The target is a bacterial tRNA (guanine-N(7)-)-methyltransferase, or possibly one domain of it. The binding site spans an alanine-rich helix, a neighboring strand and nearby loops. The binder is a 120-residue nanobody, numbered sequentially rather than by an antibody scheme. All structures, and all gains, losses and ties in binding, are computed rather than measured.

Target sequence: MFDPEIPASRPGPWDWADLFGRSAAVELELGFGKGRFLLESARAQPATDFVGVELSRKWFRDAKRRMQKHEDCPENLRIVCAEAMDLLARKVPDASLAALHVYHPDPWPKRRHHKRRLLGPRFLAEATRAIAPGGELRVTTDHAGYAARIAALLAAPPGFAAMDWPADALPNTHFEAKYRLEGRPIHRFRLRREES

Starting nanobody: QVQLQESGGGLVQPGGSLRLSCAASGSISNIHYMGWYRQDPGKGRELVALIERGGTITYAGSVKGRFTISRDNAKNTVYLEMSSLKPEDTAVYYCNAAKSSSGGSMRFFWGQGTQVTVSS

Predicted structure:
């Protein structure tokens, strides 16, 4: 049975080609939750490598079990149980990601908790470092207040250009599927790292 | 879809004051925030101040205490009251708005900019 787990203790920066046993485009999801996006993407795009990080041990173990079920876990998938900013800052090499995905990050709606939010100036600095030229940052949220803060962060980031994100290209996450059934608006941000 | 028209820039002496205005028109429903960025030659645009749909205000540290952003919802207009102006406040000031498309994609709108020059 293929085990997609990378130990969080593995020292960084990582070498993607060493981890996956090949040179390919690498995409990272922060906070993968149930792992629906990662698993479906890895199956649909066998020539691309996918990595996900999830802090919750329960969500991580449940997702890993689902990925390994029926001995069909894709070998282009890796997952880590760790804190997202720590992984991004300490494990992910410079200019090494073809895409960075942040789908429905915890909005921490109470004002006193806003410092806990993933998306902020430190995140943008690390994303700018980690995403390769021509690579993309993709973010979704259904929380209007957090959407406004993310929009302010991403309005004019140095070295990125905003892109339209057609509705038919939406990521298939557990939260996206649930919110679509409920008719809740989803705010989407797609940016391309400019060629220098 | 969204048109932003700035006004109020100009030449002022150090210590002086200016008031910038930005009127939004067109498809203005679902605007998440309006605000001001500024740009020195050869540099990127930096946030100066913004006001979110729910009323939350953010200032850059360099202008806090000297600049005040406010909004008139009836006119779909935001204002930037600038006081105690310094030569380093010299820049092109851009009005900015963020709005979701009907499909949910976030889009950014910019005015053409208004020059503020602080010089003796």
């Amino acid at each position: 049975m293929f085990d997609p787990e990378i130990p969080a203790s593995r020292p960084g920066p990582w070498d993607w080609a060493d981890l996956f046993g090949r040179s390919a485009a690498v995409e990272l999801e922060l906070g993968f939750g149930k792992g629906r996006f990662l698993l479906e993407s890895a199956r649909a795009q066998p020539a691309t490598d996918f990595v996900g990080v999830e802090l919750s041990r329960k969500w991580f173990r449940d997702a890993k079990r689902r990925m390994q079920k029926h001995e069909d876990c894709p070998e282009n998938l890796r997952i880590v149980c760790a804190e997202a900013m720590d992984l991004l800052a300490r494990k992910v090499p410079d200019a090494s990601l073809a895409a960075l995905h942040v789908y429905h990050p915890d909005p921490w709606p109470k004002r006193r908790h806003h410092k806990r939010r993933l998306l902020g100036p430190r995140f943008l600095a690390e994303a700018t470092r980690a995403i390769a030229p021509g690579g993309e940052l993709r973010v979704t949220t259904d929380h209007a207040g957090y959407a406004a803060r993310i929009a302010a962060l991403l309005a004019a980031p140095p070295g990125f250009a905003a892109m339209d994100w057609p509705a038919d290209a939406l990521p298939n996450t557990h939260f996206e599927a649930k919110y679509r059934l409920e008719g809740r608006p989803i705010h989407r941000f797609r940016l391309r790292r400019e060629e220098s | 879809q969204v048109q932003l028209q700035e006004s109020g820039g100009g030449l002022v002496q150090p210590g002086g004051s200016l008031r910038l205005s930005c009127a939004a028109s067109g498809s203005i429903s679902n605007i998440h925030y309006m605000g001001w960025y500024r740009q020195d030659p050869g540099k990127g645009r930096e946030l100066v101040a913004l006001i979110e749909r729910g009323g939350t205000i953010t200032y850059a540290g360099s202008v806090k205490g000297r600049f005040t952003i406010s909004r008139d919802n009836a006119k779909n207009t935001v204002y930037l009251e600038m006081s105690s102006l310094k030569p380093e406040d010299t820049a092109v000031y851009y009005c900015n708005a963020a709005k979701s498309s009907s499909g949910g994609s976030m889009r950014f709108f910019w005015g053409q900019g208004t020059q503020v020059t602080v010089s003796s």

Each mutant is made from, and compared with, the best design so far, called the working design.

## Mutant 1

Following mutation of phenylalanine 108 to aspartate in CDR3, the binder is predicted to bind much more weakly. Phe108 packs against the target's Ala151, Leu154 and Ala155, whereas the mutant has no reliable pose. A short, charged side chain probably suits this nonpolar patch poorly.

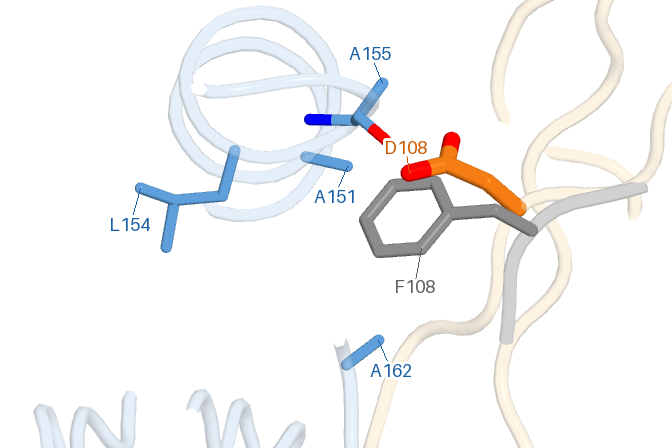
Phenylalanine 108 (gray) to aspartate (orange), overlaid on the earlier pose, with target Ala151, Leu154, Ala155 and Ala162 (blue). Dashes in these pictures mark polar contacts in a single prediction; the discussion ignores those that don't recur across predictions.

## Mutant 2

The histidine 32 to serine mutant, in CDR1, is expected to show weaker binding than the working design. His32 rests against the target's His187, and with serine the complex cannot be modelled confidently. Serine may be too small to replace the ring's packing.

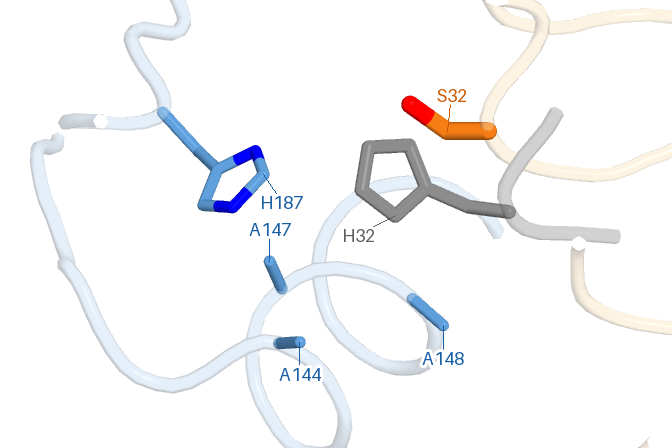
Histidine 32 to serine, with target Ala144, Ala147, Ala148 and His187.

## Mutant 3

Changing glycine 103 to asparagine and phenylalanine 108 to leucine, both in CDR3, is predicted to leave the binder far less able to bind. Gly103 makes a backbone hydrogen bond to the target's Arg188, and Phe108 covers the helix, but the mutant finds no dependable pose. This pair alone cannot show which mutation is responsible.

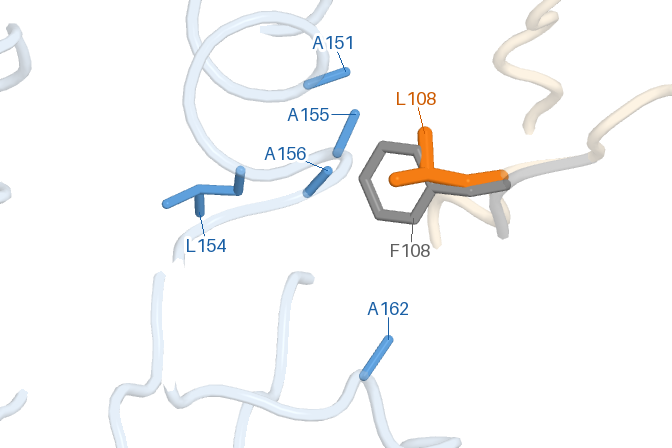
Phenylalanine 108 to leucine, overlaid on the earlier pose, with target Ala151, Leu154 and Ala155.

## Mutant 4

Following mutation of leucine 50 to glutamate in CDR2, computed binding is greatly reduced. Leu50 only grazes the target's Ala152, yet the mutant's placement becomes uncertain. So slight a contact hardly explains the loss, and the cost may instead come from burying a charge.

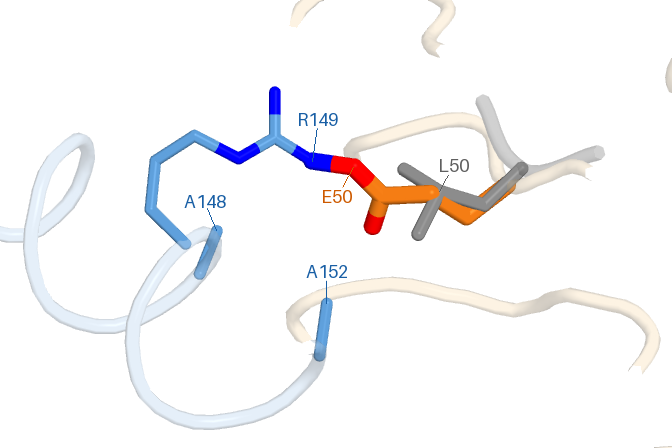
Leucine 50 to glutamate, with target Ala148, Arg149 and Ala152.

## Mutant 5

With threonine 56 changed to isoleucine in CDR2, the binder is predicted to bind more strongly. Thr56 brushes the target's Arg111, and Ile56 makes no consistent target contact in this model, so the contacts do not explain the gain. Ile56 is carried forward.

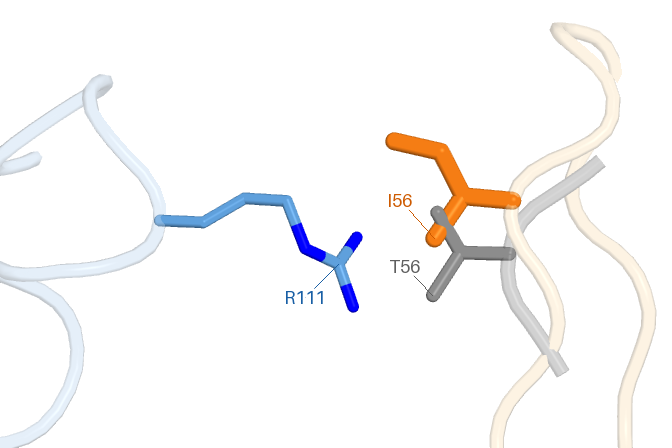
Threonine 56 to isoleucine, with target Arg111.

## Mutant 6

The phenylalanine 108 to tryptophan mutant is expected to bind much more strongly than the working design. Phe108 here packs against the target's Ala151, Leu154, Ala155 and Phe189. Trp108 keeps these contacts, reaches Ala162 and hydrogen-bonds to the backbone of Ala151.

The larger indole probably fills the patch more completely while offering an NH donor that phenylalanine lacks. This appears to outweigh the loss of packing between the binder's Met106 and the target's His187. Trp108 joins the working design.

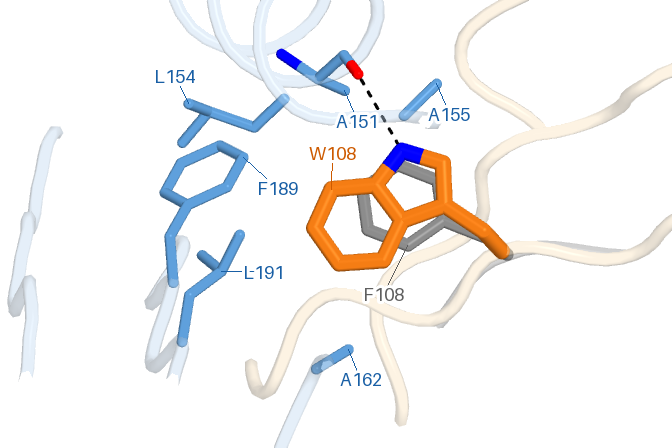
Phenylalanine 108 to tryptophan, with target Ala151, Leu154, Ala155, Ala162 and Phe189.

## Mutant 7

Changing serine 105 to asparagine and arginine 107 to lysine, both in CDR3, is predicted to leave the binder better able to bind. Like serine, Asn105 packs against the target's Trp165 and hydrogen-bonds to its backbone, but it also touches Asp164. Lys107 preserves arginine's salt bridge to that same aspartate. The added packing may help, although neither mutation can be credited alone. Both are kept.

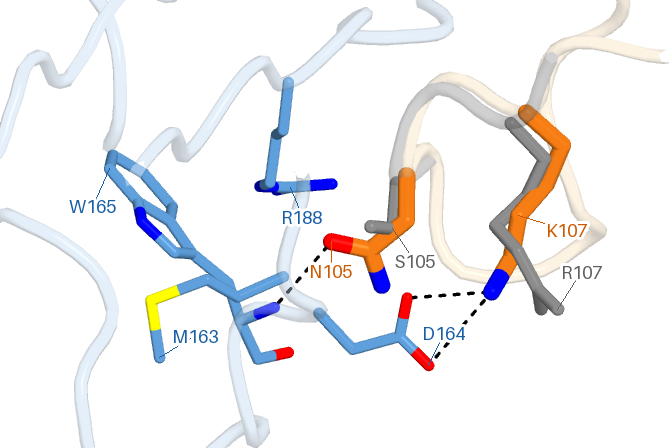
Serine 105 to asparagine and arginine 107 to lysine, with target Asp164, Trp165 and Arg188.

## Mutant 8

Following mutation of glycine 104 to threonine in CDR3, predicted binding falls sharply. Gly104 forms a backbone-to-backbone hydrogen bond with the target's Arg188, while the mutant yields no trustworthy pose. A branched side chain may crowd this close approach or disfavor a loop shape that glycine allows.

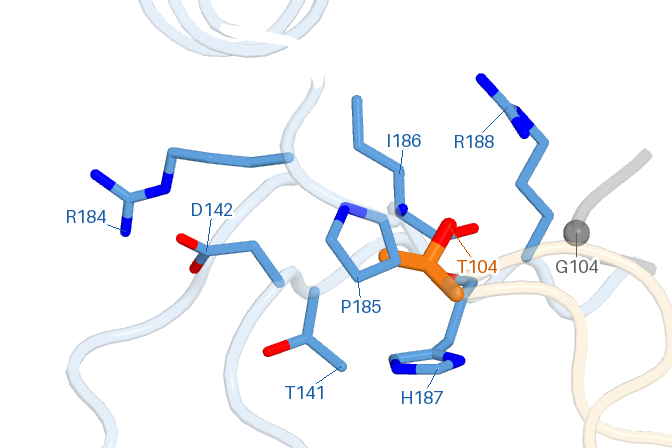
Glycine 104 to threonine, overlaid on the earlier pose, with target Ile186, His187 and Arg188.

## Mutant 9

After mutation of tryptophan 108 to tyrosine, the binder is predicted to bind more weakly. Tyr108 still hydrogen-bonds to the backbone of the target's Ala151 and packs against Ala151 and Ala155, but gives up Leu154, Ala162 and Phe189. The binder's Tyr33 also loses its hydrogen bond to the Ala151 backbone. A donor at 108 thus seems insufficient without the indole's broad coverage.

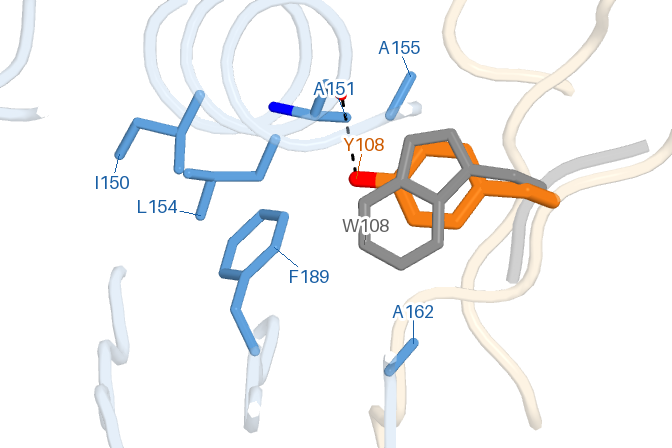
Tryptophan 108 to tyrosine, with target Ala151, Leu154, Ala155, Ala162 and Phe189.

## Mutant 10

The glycine 103 to asparagine mutant is expected to bind on par with the working design. The hydrogen bond to the target's Arg188 persists, as it uses the binder's backbone. This tolerance points to Leu108 as the likelier problem in mutant 3, although the background now differs. Gly103 stays.

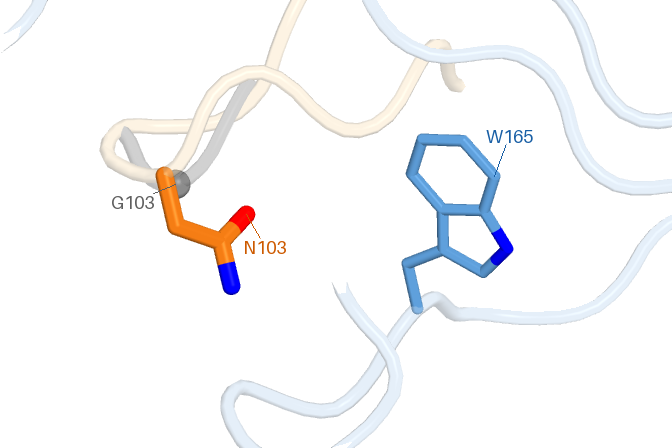
Glycine 103 to asparagine, with target Trp165.

## Mutant 11

Changing glycine 103 to serine and tryptophan 108 to phenylalanine is predicted to leave the binder less able to bind. Ser103 keeps the backbone bond to the target's Arg188. Phe108 still covers the helix but loses Ala162, Phe189 and the hydrogen bond to Ala151. Given mutant 6, position 108 is the probable cause, though serine is not tested alone.

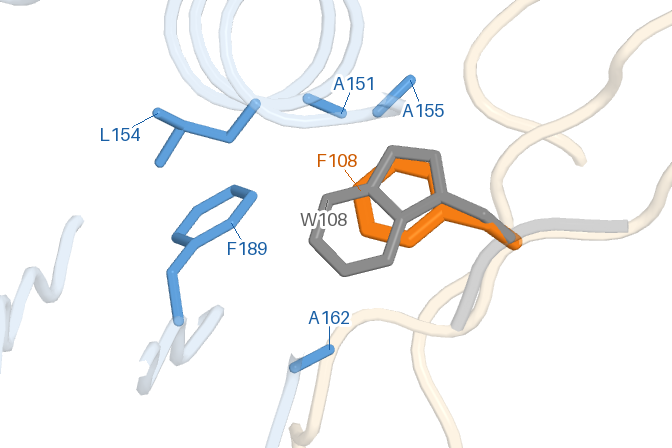
Tryptophan 108 to phenylalanine, with target Ala151, Leu154, Ala155, Ala162 and Phe189.

## Mutant 12

Following mutation of tryptophan 108 to aspartate, computed binding is greatly reduced. The indole's packing and hydrogen bond give way to a complex with no well-defined pose. As in mutant 1, the nonpolar patch likely offers a carboxylate little in return for shedding water.

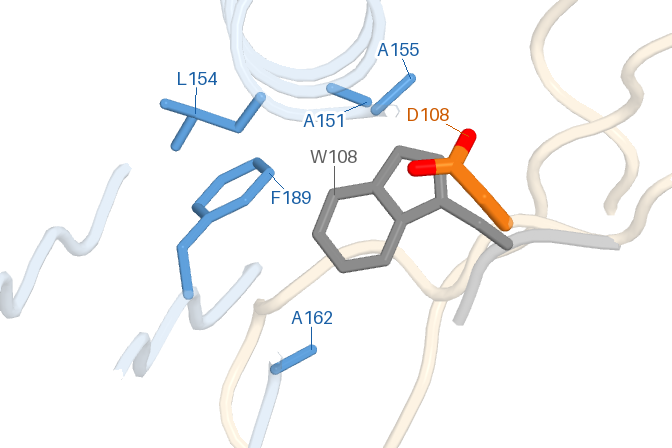
Tryptophan 108 to aspartate, overlaid on the earlier pose, with target Ala151, Leu154, Ala155, Ala162 and Phe189.

## Mutant 13

With leucine 50 changed to valine, the binder is predicted to bind about as strongly as before. Leu50 lightly touches the target's Arg149 and Ala152, while Val50 packs against Ala152. Unlike glutamate, valine keeps the position nonpolar, which may be all it needs. Leu50 is retained.

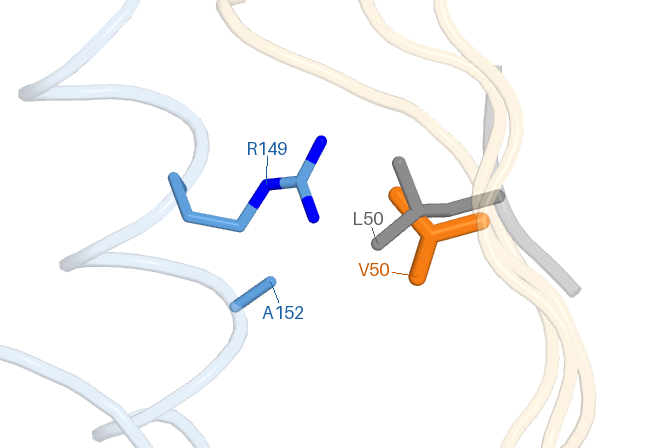
Leucine 50 to valine, with target Arg149 and Ala152.

## Mutant 14

The glutamate 52 to proline mutant, in CDR2, is expected to bind far more weakly than the working design. Glu52 packs against the target's Ala148 and forms a salt bridge with Arg149. Pro52 holds no lasting contact, and the binder adopts a different pose. Both the lost charge pair and proline's backbone constraint could contribute.

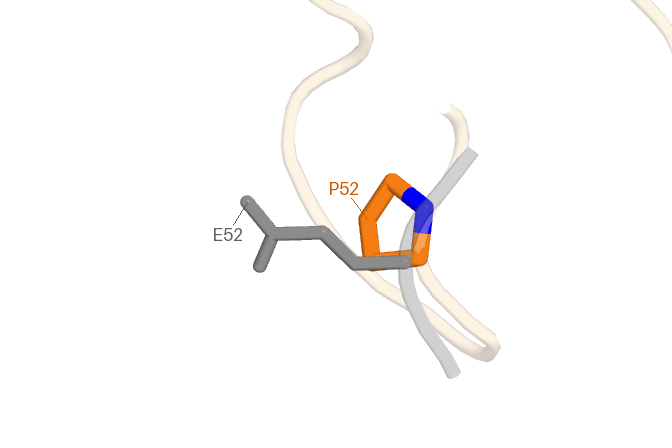
Glutamate 52 to proline, with the old binder overlaid on the new pose and no target residue close enough to draw.

## Mutant 15

Reverting isoleucine 56 to threonine is predicted to leave the binder about as able to bind. Ile56 now packs against the target's Arg111, which Thr56 only skims. The advantage seen in mutant 5 is not evident in this background, suggesting that the contact matters little. Ile56 remains.

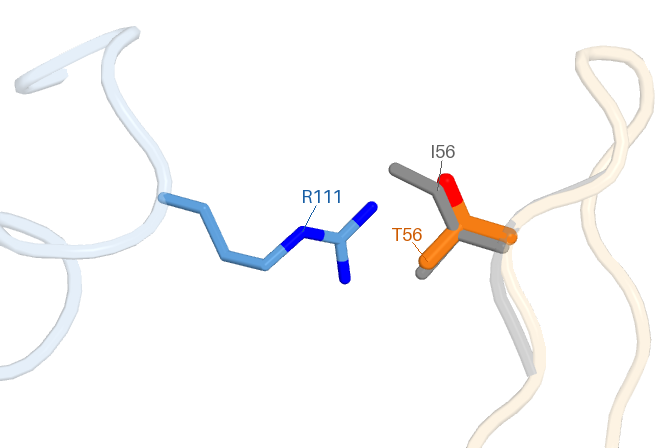
Isoleucine 56 to threonine, with target Arg111.

## Mutant 16

Following mutation of leucine 50 to isoleucine, computed binding is essentially unaltered. Ile50 keeps a faint contact with the target's Ala152 and drops the one with Arg149. As with valine, the exact aliphatic shape appears unimportant, and Leu50 stays.

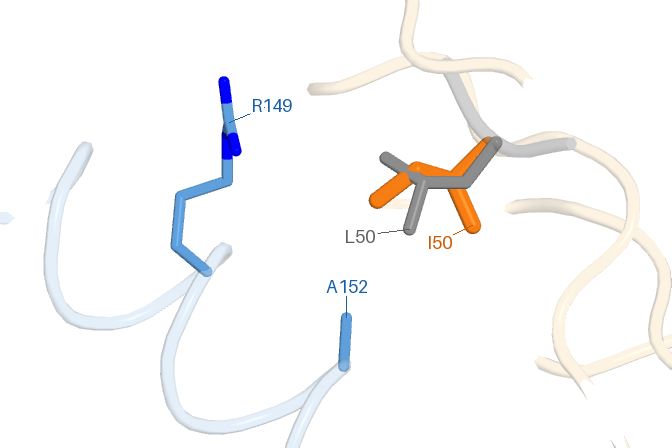
Leucine 50 to isoleucine, with target Arg149 and Ala152.

## Mutant 17

After mutation of lysine 107 to tyrosine, the binder is predicted to bind much more weakly. The salt bridge to the target's Asp164 disappears, and Tyr107 lies against Arg188 in a changed pose. Since both arginine and lysine form that bridge, a positive charge here probably helps to position CDR3.

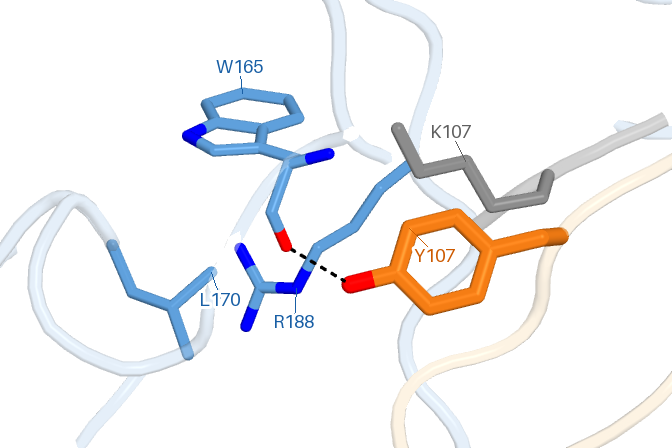
Lysine 107 to tyrosine, with the old binder overlaid on the new pose and target Trp165, Leu170 and Arg188.

## The final design

The best design overall is mutant 7, which differs from the start by Ile56, Asn105, Lys107 and Trp108. Its interface is modelled with confidence, and it is predicted to bind much more strongly than the starting nanobody.

Final nanobody: QVQLQESGGGLVQPGGSLRLSCAASGSISNIHYMGWYRQDPGKGRELVALIERGGIITYAGSVKGRFTISRDNAKNTVYLEMSSLKPEDTAVYYCNAAKSSSGGNMKWFWGQGTQVTVSS

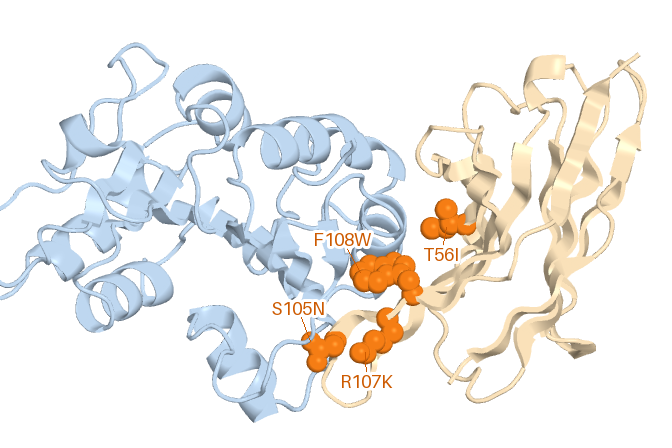
The final complex, with the target in pale blue, the binder in pale orange and side chains that differ from the start as orange spheres.

## What the target wants

Above all, the predictions favor tryptophan at binder position 108, where it covers the target's Ala151, Leu154, Ala155, Ala162 and Phe189 and hydrogen-bonds to the helix backbone. Smaller aromatic rings do less well. The binder's Tyr33, Tyr37, Met106 and Trp110 also contact this helix, but their importance is untested.

Around this core, the models favor complementary charges: binder Glu52 opposite target Arg149, and lysine or arginine at binder position 107 opposite target Asp164. They also favor keeping the binder's His32 against the target's His187, and its Gly104 in backbone contact with the target's Arg188. Binder Asn105 is supported only together with Lys107. There is more latitude at binder positions 50 (leucine, valine or isoleucine), 56 (isoleucine or threonine) and 103 (glycine or asparagine).

The predictions argue against acidic residues at binder positions 50 and 108, serine at 32, proline at 52, threonine at 104 and tyrosine at 107.